The starting design is a helical minibinder of 63 residues, and its target is a DUF306 domain-containing protein from Corynebacterium.

Target sequence: MARALYALATAAALTLSACGAKEDIWQVTAVYTDPSVPGDLPADAHGSANFSLSGSTVHGTTPCALVTAQVTLEDEQVSIDSVDMRPRSGVDCTGGRLHTHEQLASLLEPGLLFDVNVHPNSRLSLVKVDPDVVDTPIITLRKL

Starting binder: PPSREFRVFVRDVRRIAKDLSREEKREFRRFVHAALGRRPTRDEIDYLRRRFSASDYYILFGQ

Backbone model:
């Protein structure tokens, strides 16, 4: 009973963002990989990592790459089935942009699983599922 | 960043709470409060808020 309700709520939240001809765009606001380093994006990477979901396909960008990924949403979790990354032309992939790109690339890999945590004000957290790890990585996003 | 002891405590709480119903989480809150034994600092609250949904944060640590 409760698992079915959670699965419906998670699927509804994500599929509602893909309803009609317009998809919601989710901007990455922070990436937490090292607990001794602030997760906020560097100034030069701000606003350059964005993702949308259409059906089971994620389209988006890191500061350095175009991303297409196949995902499965179930039980308030998202798993990555496959990922294609292609370099963005015309971008300077250095400094904070490169740093943020490398963080996201390490978290956008087939086989990874994330808990989807909903927050007020159209925000989400993706918390990597790794039950024995103390500081599992987190991606935070807000809807544009 | 919060101490490693606090971060380990948070992992353990997340692991236990994952399998709990809403009602069981309310009961678990008493254990969480007693085990922490003090109010969390601002940095600790920020750490918690990143790792729990808003609903679970309120139930387990709520102010």
């Amino acid at each position: 009973m409760a698992r079915a309700l959670y699965a419906l709520a998670t699927a509804a939240a994500l599929t509602l963002s893909a309803c009609g001809a317009k998809e919601d765009i989710w901007q990455v606001t922070a990436v937490y990989t090292d607990p001794s380093v602030p997760g906020d994006l560097p100034a030069d990477a701000h606003g350059s990592a964005n993702f949308s979901l259409s059906g089971s396909t994620v389209h988006g960008t890191t500061p350095c790459a175009l991303v297409t990924a196949q995902v499965t949403l179930e039980d308030e979790q998202v798993s990555i089935d496959s990922v294609d990354m292609r370099p963005r032309s015309g971008v300077d992939c250095t400094g904070g942009r490169l740093h943020t790109h490398e963080q996201l690339a390490s978290l956008l890999e087939p086989g990874l699983l994330f808990d989807v945590n909903v927050h007020p004000n159209s925000r989400l957290s993706l918390v990597k599922v790794d039950p024995d790890v103390v500081d599992t990585p987190i991606i935070t996003l807000r809807k544009l | 960043p919060p101490s490693r002891e606090f971060r380990v405590f948070v992992r353990d709480v997340r692991r236990i709470a994952k399998d709990l119903s809403r009602e069981e989480k309310r009961e678990f809150r008493r254990f969480v409060h007693a085990a922490l034994g003090r109010r969390p600092t601002r940095d600790e609250i920020d750490y918690l808020r990143r790792r729990f949904s808003a609903s679970d944060y309120y139930i387990l640590f709520g102010q």

Every structure and binding effect described here is predicted by computation, not measured.

Binder helix 1 lies along an acidic target loop, P131 to D135. Its R7 and R15 form salt bridges with target D135 and D132 respectively, V8 and R11 rest against the loop, and R14 pairs with target D115 on a strand. From helix 3, Y47 hydrogen-bonds to target D135, while R50 and R51 meet target Y32 and I138. Binder S53 and A54 run beside target N117 and V118, and binder P1 touches target P35. Each round edits the parent, meaning the best design so far.

## Round 1: R15F

Binder R15 pairs with target D132 and hydrogen-bonds to the backbone of target P131. Carrying R15F, the binder is predicted to bind worse than the parent, which stays. F15 only rests on target P131, and binder R11 loses its hold on target D132 and V133. A wholly nonpolar ring probably suits this acidic spot poorly.

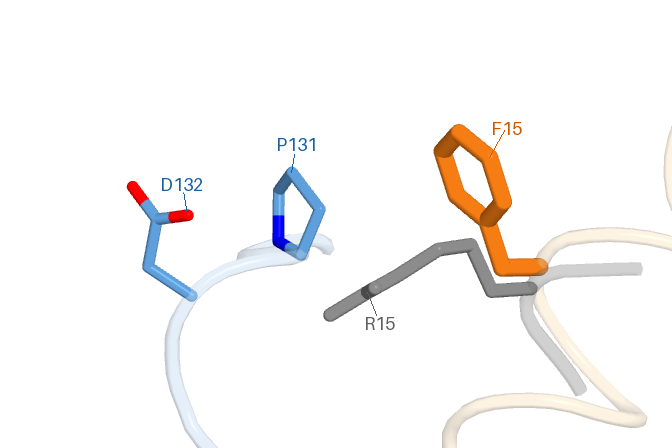
R15F beside target P131 and D132, with the old side chain gray, the new one orange and target residues blue. Dashes in these pictures mark polar contacts in a single prediction; the text goes by what most predictions agree on, which may be fewer bonds.

## Round 2: R4V

R4, in binder helix 1, only grazes target V134. R4V leaves predicted affinity about unchanged and is not kept. Valine makes no lasting contact, but there was apparently little to lose.

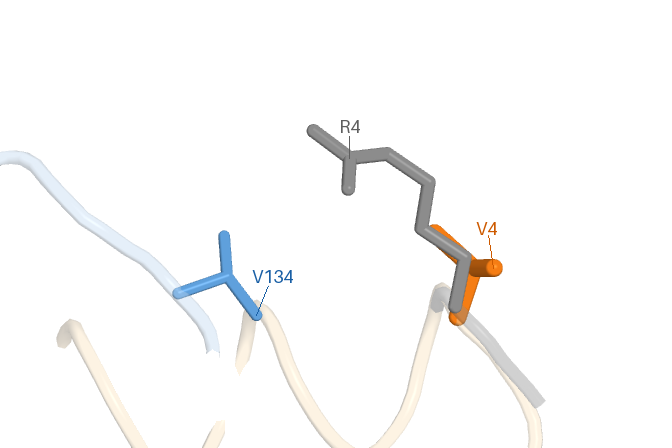
R4V with target V134.

## Round 3: K18Y

Farther along helix 1, K18 lightly brushes target Q77 and V129. For the K18Y variant, computed affinity falls, and the parent stays. The binder takes a different pose, with Y18 against target H119 and I138 and a backbone hydrogen bond to the former. These contacts may not repay the cost of shifting the interface.

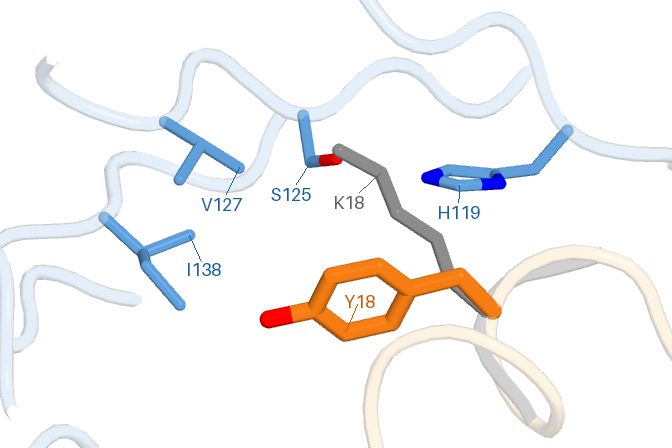
K18Y with target H119, S125, V127 and I138, the old binder laid onto the new pose.

## Round 4: V8L

V8, in helix 1, sits against target V134. With V8L, predicted binding heads sharply downward, and the edit is dropped. Leucine still meets target V134, while binder R11 stops packing against target D132. That small change hardly explains so large a loss, though the longer side chain may crowd the loop.

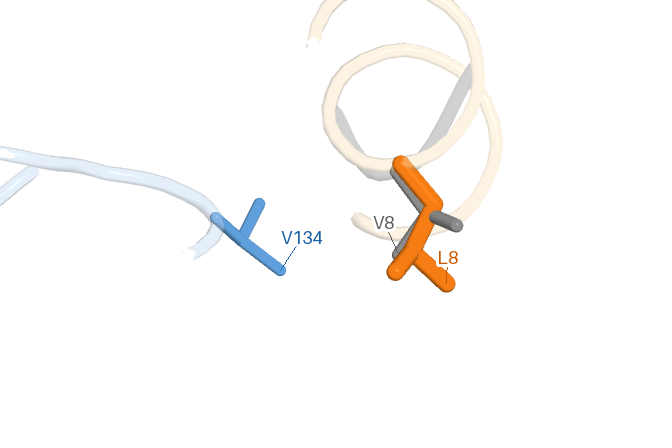
V8L with target V134.

## Round 5: R50L

R50, in helix 3, leans on target Y32. R50L gives a binder predicted to be tighter, and it becomes the parent. Leucine keeps that contact, and a backbone hydrogen bond to target S125 appears. A compact hydrophobic side chain likely suits this aromatic patch better than a long, charged one.

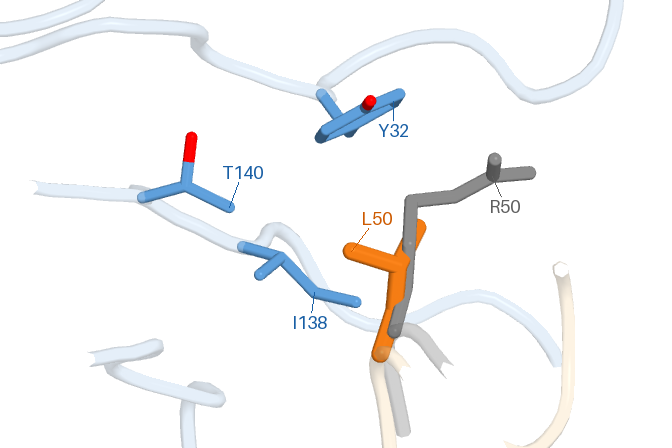
R50L with target Y32, I138 and T140.

## Round 6: R15E/L50Y

Binder R15 engages target P131 and D132, and binder L50 contacts target Y32 and S125. The modelled interaction suffers greatly under R15E/L50Y, so neither edit is kept.

Y50 adds contacts with target N117, H119, I138 and T140. E15 retains only packing against target P131, and binder R11 lets go of target D132 and V133. Repulsion between E15 and the acidic loop is plausible, but the two edits cannot be judged separately.

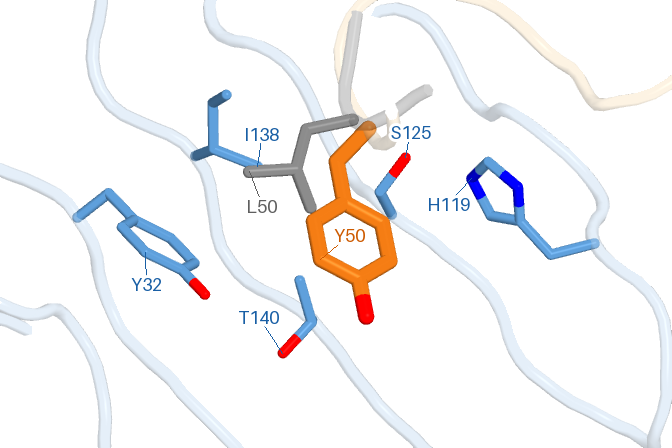
L50Y with target Y32, H119, S125, I138 and T140.

## Round 7: R7I/F52W

Binder R7 forms a salt bridge with target D135, while F52, in the loop after helix 3, skims target N117 and H119. Carrying R7I/F52W, the binder is expected to bind far worse, and the parent stays. No reliable pose emerges, so there are no contacts to interpret. Isoleucine cannot form the salt bridge, but tryptophan's bulk could also matter.

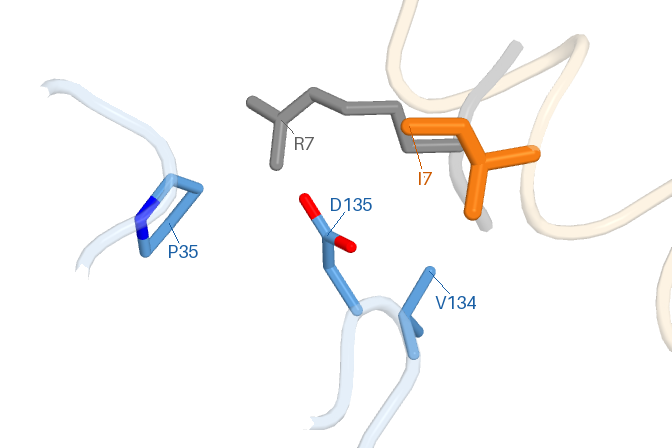
R7I with target P35, V134 and D135.

## Round 8: G62A

G62, near the binder's C-terminus, has no persistent contact with the target. G62A keeps predicted affinity roughly where it was and is set aside. Alanine is likewise out of contact, which probably explains the indifference.

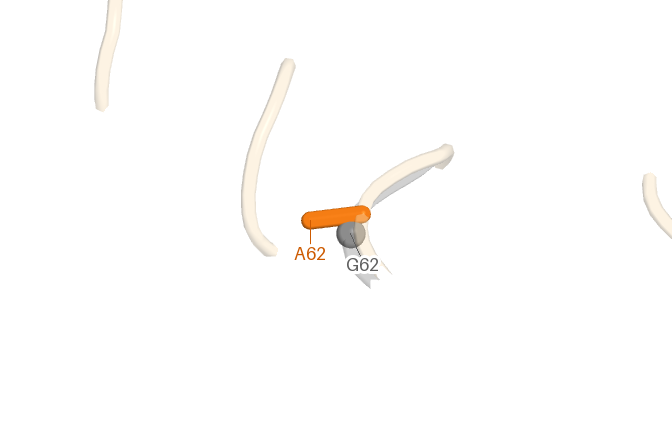
G62A, with no target residue near enough to draw.

## Round 9: R15H

Binder R15 still holds target P131 and D132. For the R15H variant, computed affinity stays about level, and the parent is retained.

Histidine hardly reaches target P131, and binder R11 loses the same contacts as in round 1. However, binder R49 and S53 gain backbone hydrogen bonds to target H119 and N117, and binder A54 meets target P120. These gains may compensate, and the salt bridge at position 15 appears dispensable here.

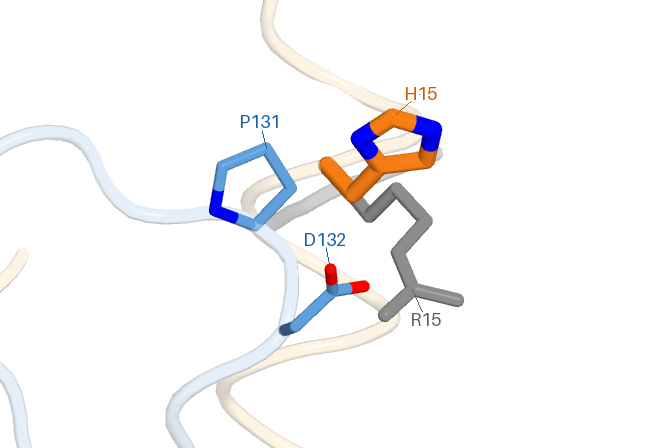
R15H with target P131 and D132.

## Round 10: R4Y

Binder R4 makes only glancing contact with target V134. With R4Y, predicted binding moves upward, giving a new parent. Tyrosine settles against target V134, binder P1 regains contact with target P35, and binder R49 adds a backbone hydrogen bond to target H119. The ring probably covers a hydrophobic surface that the valine of round 2 is too short to reach.

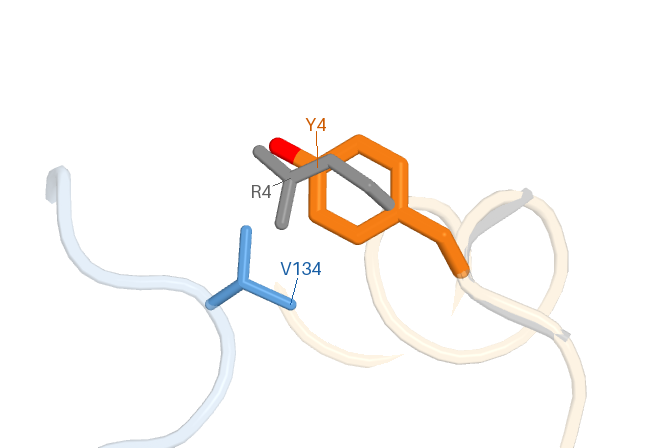
R4Y with target V134.

## Round 11: R7L

Binder R7 both lies against target D135 and pairs with its charge. R7L yields a far looser binder in the prediction and is discarded.

Leucine keeps the packing without the salt bridge. Helix 3 gains contacts with target V127, D135 and I138, but binder R11 releases target D132 and binder P1 leaves target P35. The likely lesson is that a covered carboxylate needs a charged partner, for which extra packing is no substitute.

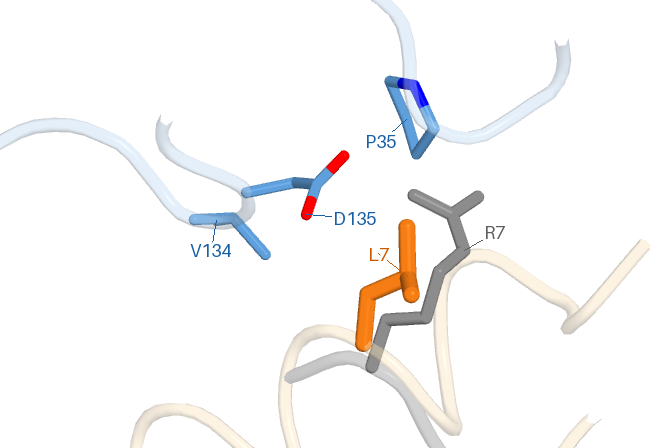
R7L with target P35, V134 and D135.

## Round 12: R11Y/R15D

Binder R11 stretches along target D132, V133 and V134, hydrogen-bonding to the loop's backbone, while binder R15 holds target P131 and D132. The computed interaction suffers severely with R11Y/R15D, and the parent stays. The variant cannot be placed with confidence. Removing positive charges and adding a negative one presumably disfavors the acidic loop, though each edit's share is unknown.

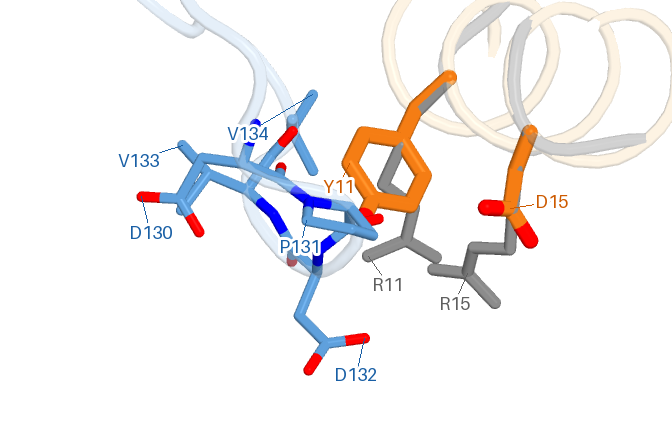
R11Y/R15D laid onto the earlier design's pose, with target D130, P131, D132, V133 and V134.

## Round 13: R51K

R51, in helix 3, rests on target I138 and makes a backbone hydrogen bond to target N117. Carrying R51K, the binder is predicted to bind much like the parent, which stays.

Lysine preserves both contacts, adding a salt bridge to target D135 and a hydrogen bond to the backbone of target V134. Binder P1 and R7 lose packing against target P35 and D135, so gains and losses may cancel.

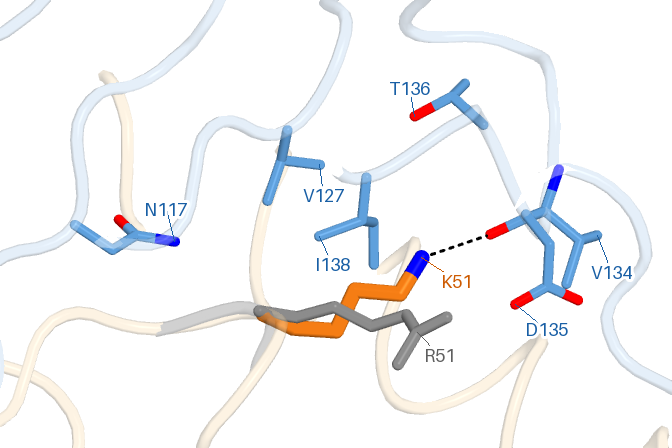
R51K with target N117, V127, V134, D135, T136 and I138.

## Round 14: Y4T/L50R

Binder Y4 covers target V134, and binder L50 contacts target Y32 and S125. Y4T/L50R lowers predicted affinity steeply and is rejected. Threonine makes no stable contact, whereas arginine keeps both partners and even hydrogen-bonds to target Y32. The pair removes two earlier gains, so both edits may contribute.

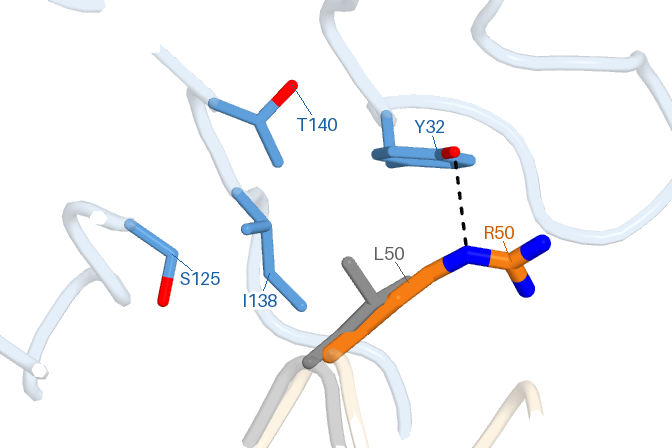
L50R with target Y32, S125, I138 and T140.

## Round 15: P1M/R49L

The binder's N-terminal P1 touches target P35, and R49, in helix 3, has a backbone hydrogen bond to target H119. For the P1M/R49L variant, computed affinity rises, and it becomes the parent.

Both contacts persist, and L49 now also lies against target H119. Binder F52 and A54 gain contacts with that histidine, and binder R51 pairs with target D135. A closer fit along this strand may be responsible, but neither edit is tested alone.

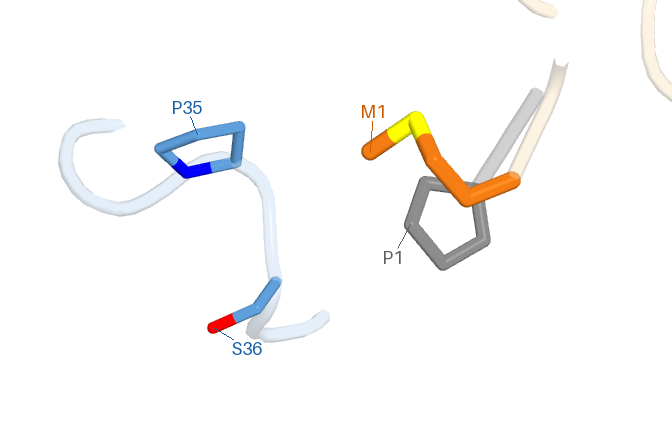
P1M with target P35 and S36.

## Round 16: M1H/L50R

Binder M1 rests on target P35, and binder L50 meets target Y32 and S125. With M1H/L50R, predicted binding goes down, and the parent stays. Histidine scarcely touches target P35, while arginine retains leucine's contacts. Weaker terminal packing, the return of charge at position 50, or both could account for the loss.

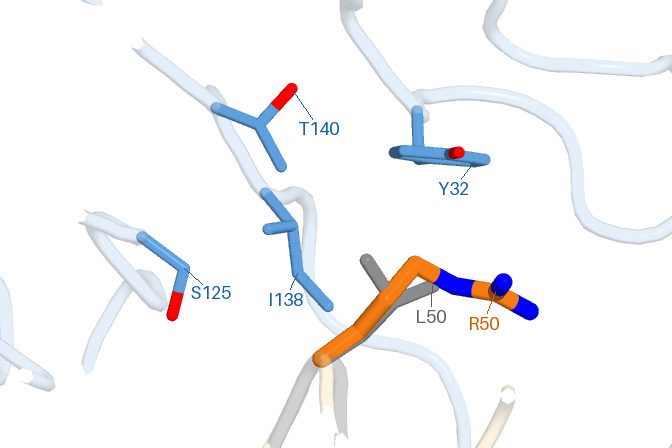
L50R with target Y32, S125, I138 and T140.

## Round 17: A54S

A54, in helix 4, bonds backbone to backbone with target V118 and nestles against target H119 and P120. A54S gives a binder predicted to be about as tight as the parent and is not kept. Serine preserves the backbone bond and swaps the packing for a hydrogen bond to target H119, seemingly an even trade.

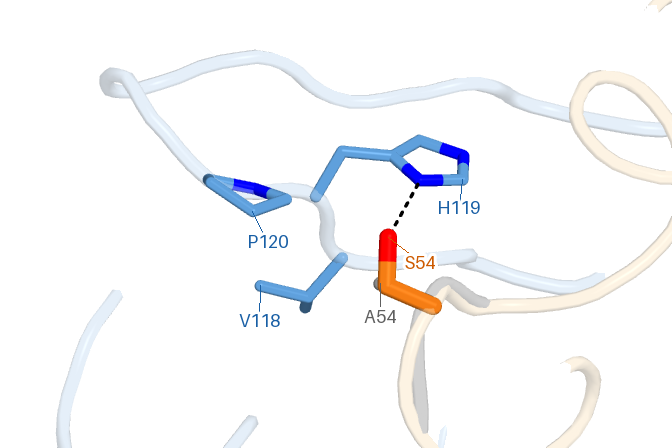
A54S with target V118, H119 and P120.

## What the predictions favor

The best design carries P1M/R4Y/R49L/R50L. It has a confidently modelled interface and is predicted to bind far better than the start.

Final binder: MPSYEFRVFVRDVRRIAKDLSREEKREFRRFVHAALGRRPTRDEIDYLLLRFSASDYYILFGQ

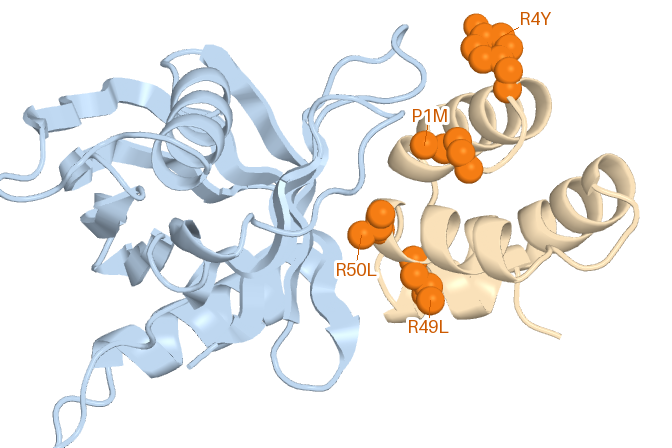
The final complex, with the target pale blue, the binder pale orange and side chains that differ from the start as orange spheres.

Against the target's acidic loop, the predictions favor positive charge around a closely fitted hydrophobic contact. Binder position 7 wants arginine for target D135, while tyrosine at 4 and valine at 8 suit target V134. Binder R11 and R15 are worth keeping, although R11 is never edited alone and position 15 tolerates histidine. Binder R14 and K18 add salt bridges to target D115.

Along the target's strands, the predictions favor leucine at binder position 50, against target Y32. Leucine at 49 and methionine at 1 are supported as a pair. Binder residues 49 to 54 supply backbone hydrogen bonds, with lysine acceptable at 51 and serine at 54.

The predictions argue against a hydrophobic replacement at binder position 7, leucine at 8, tyrosine at 18, and phenylalanine or, probably, an acidic residue at 15. They also caution against trusting added contacts when an edit loosens the hold on the acidic loop.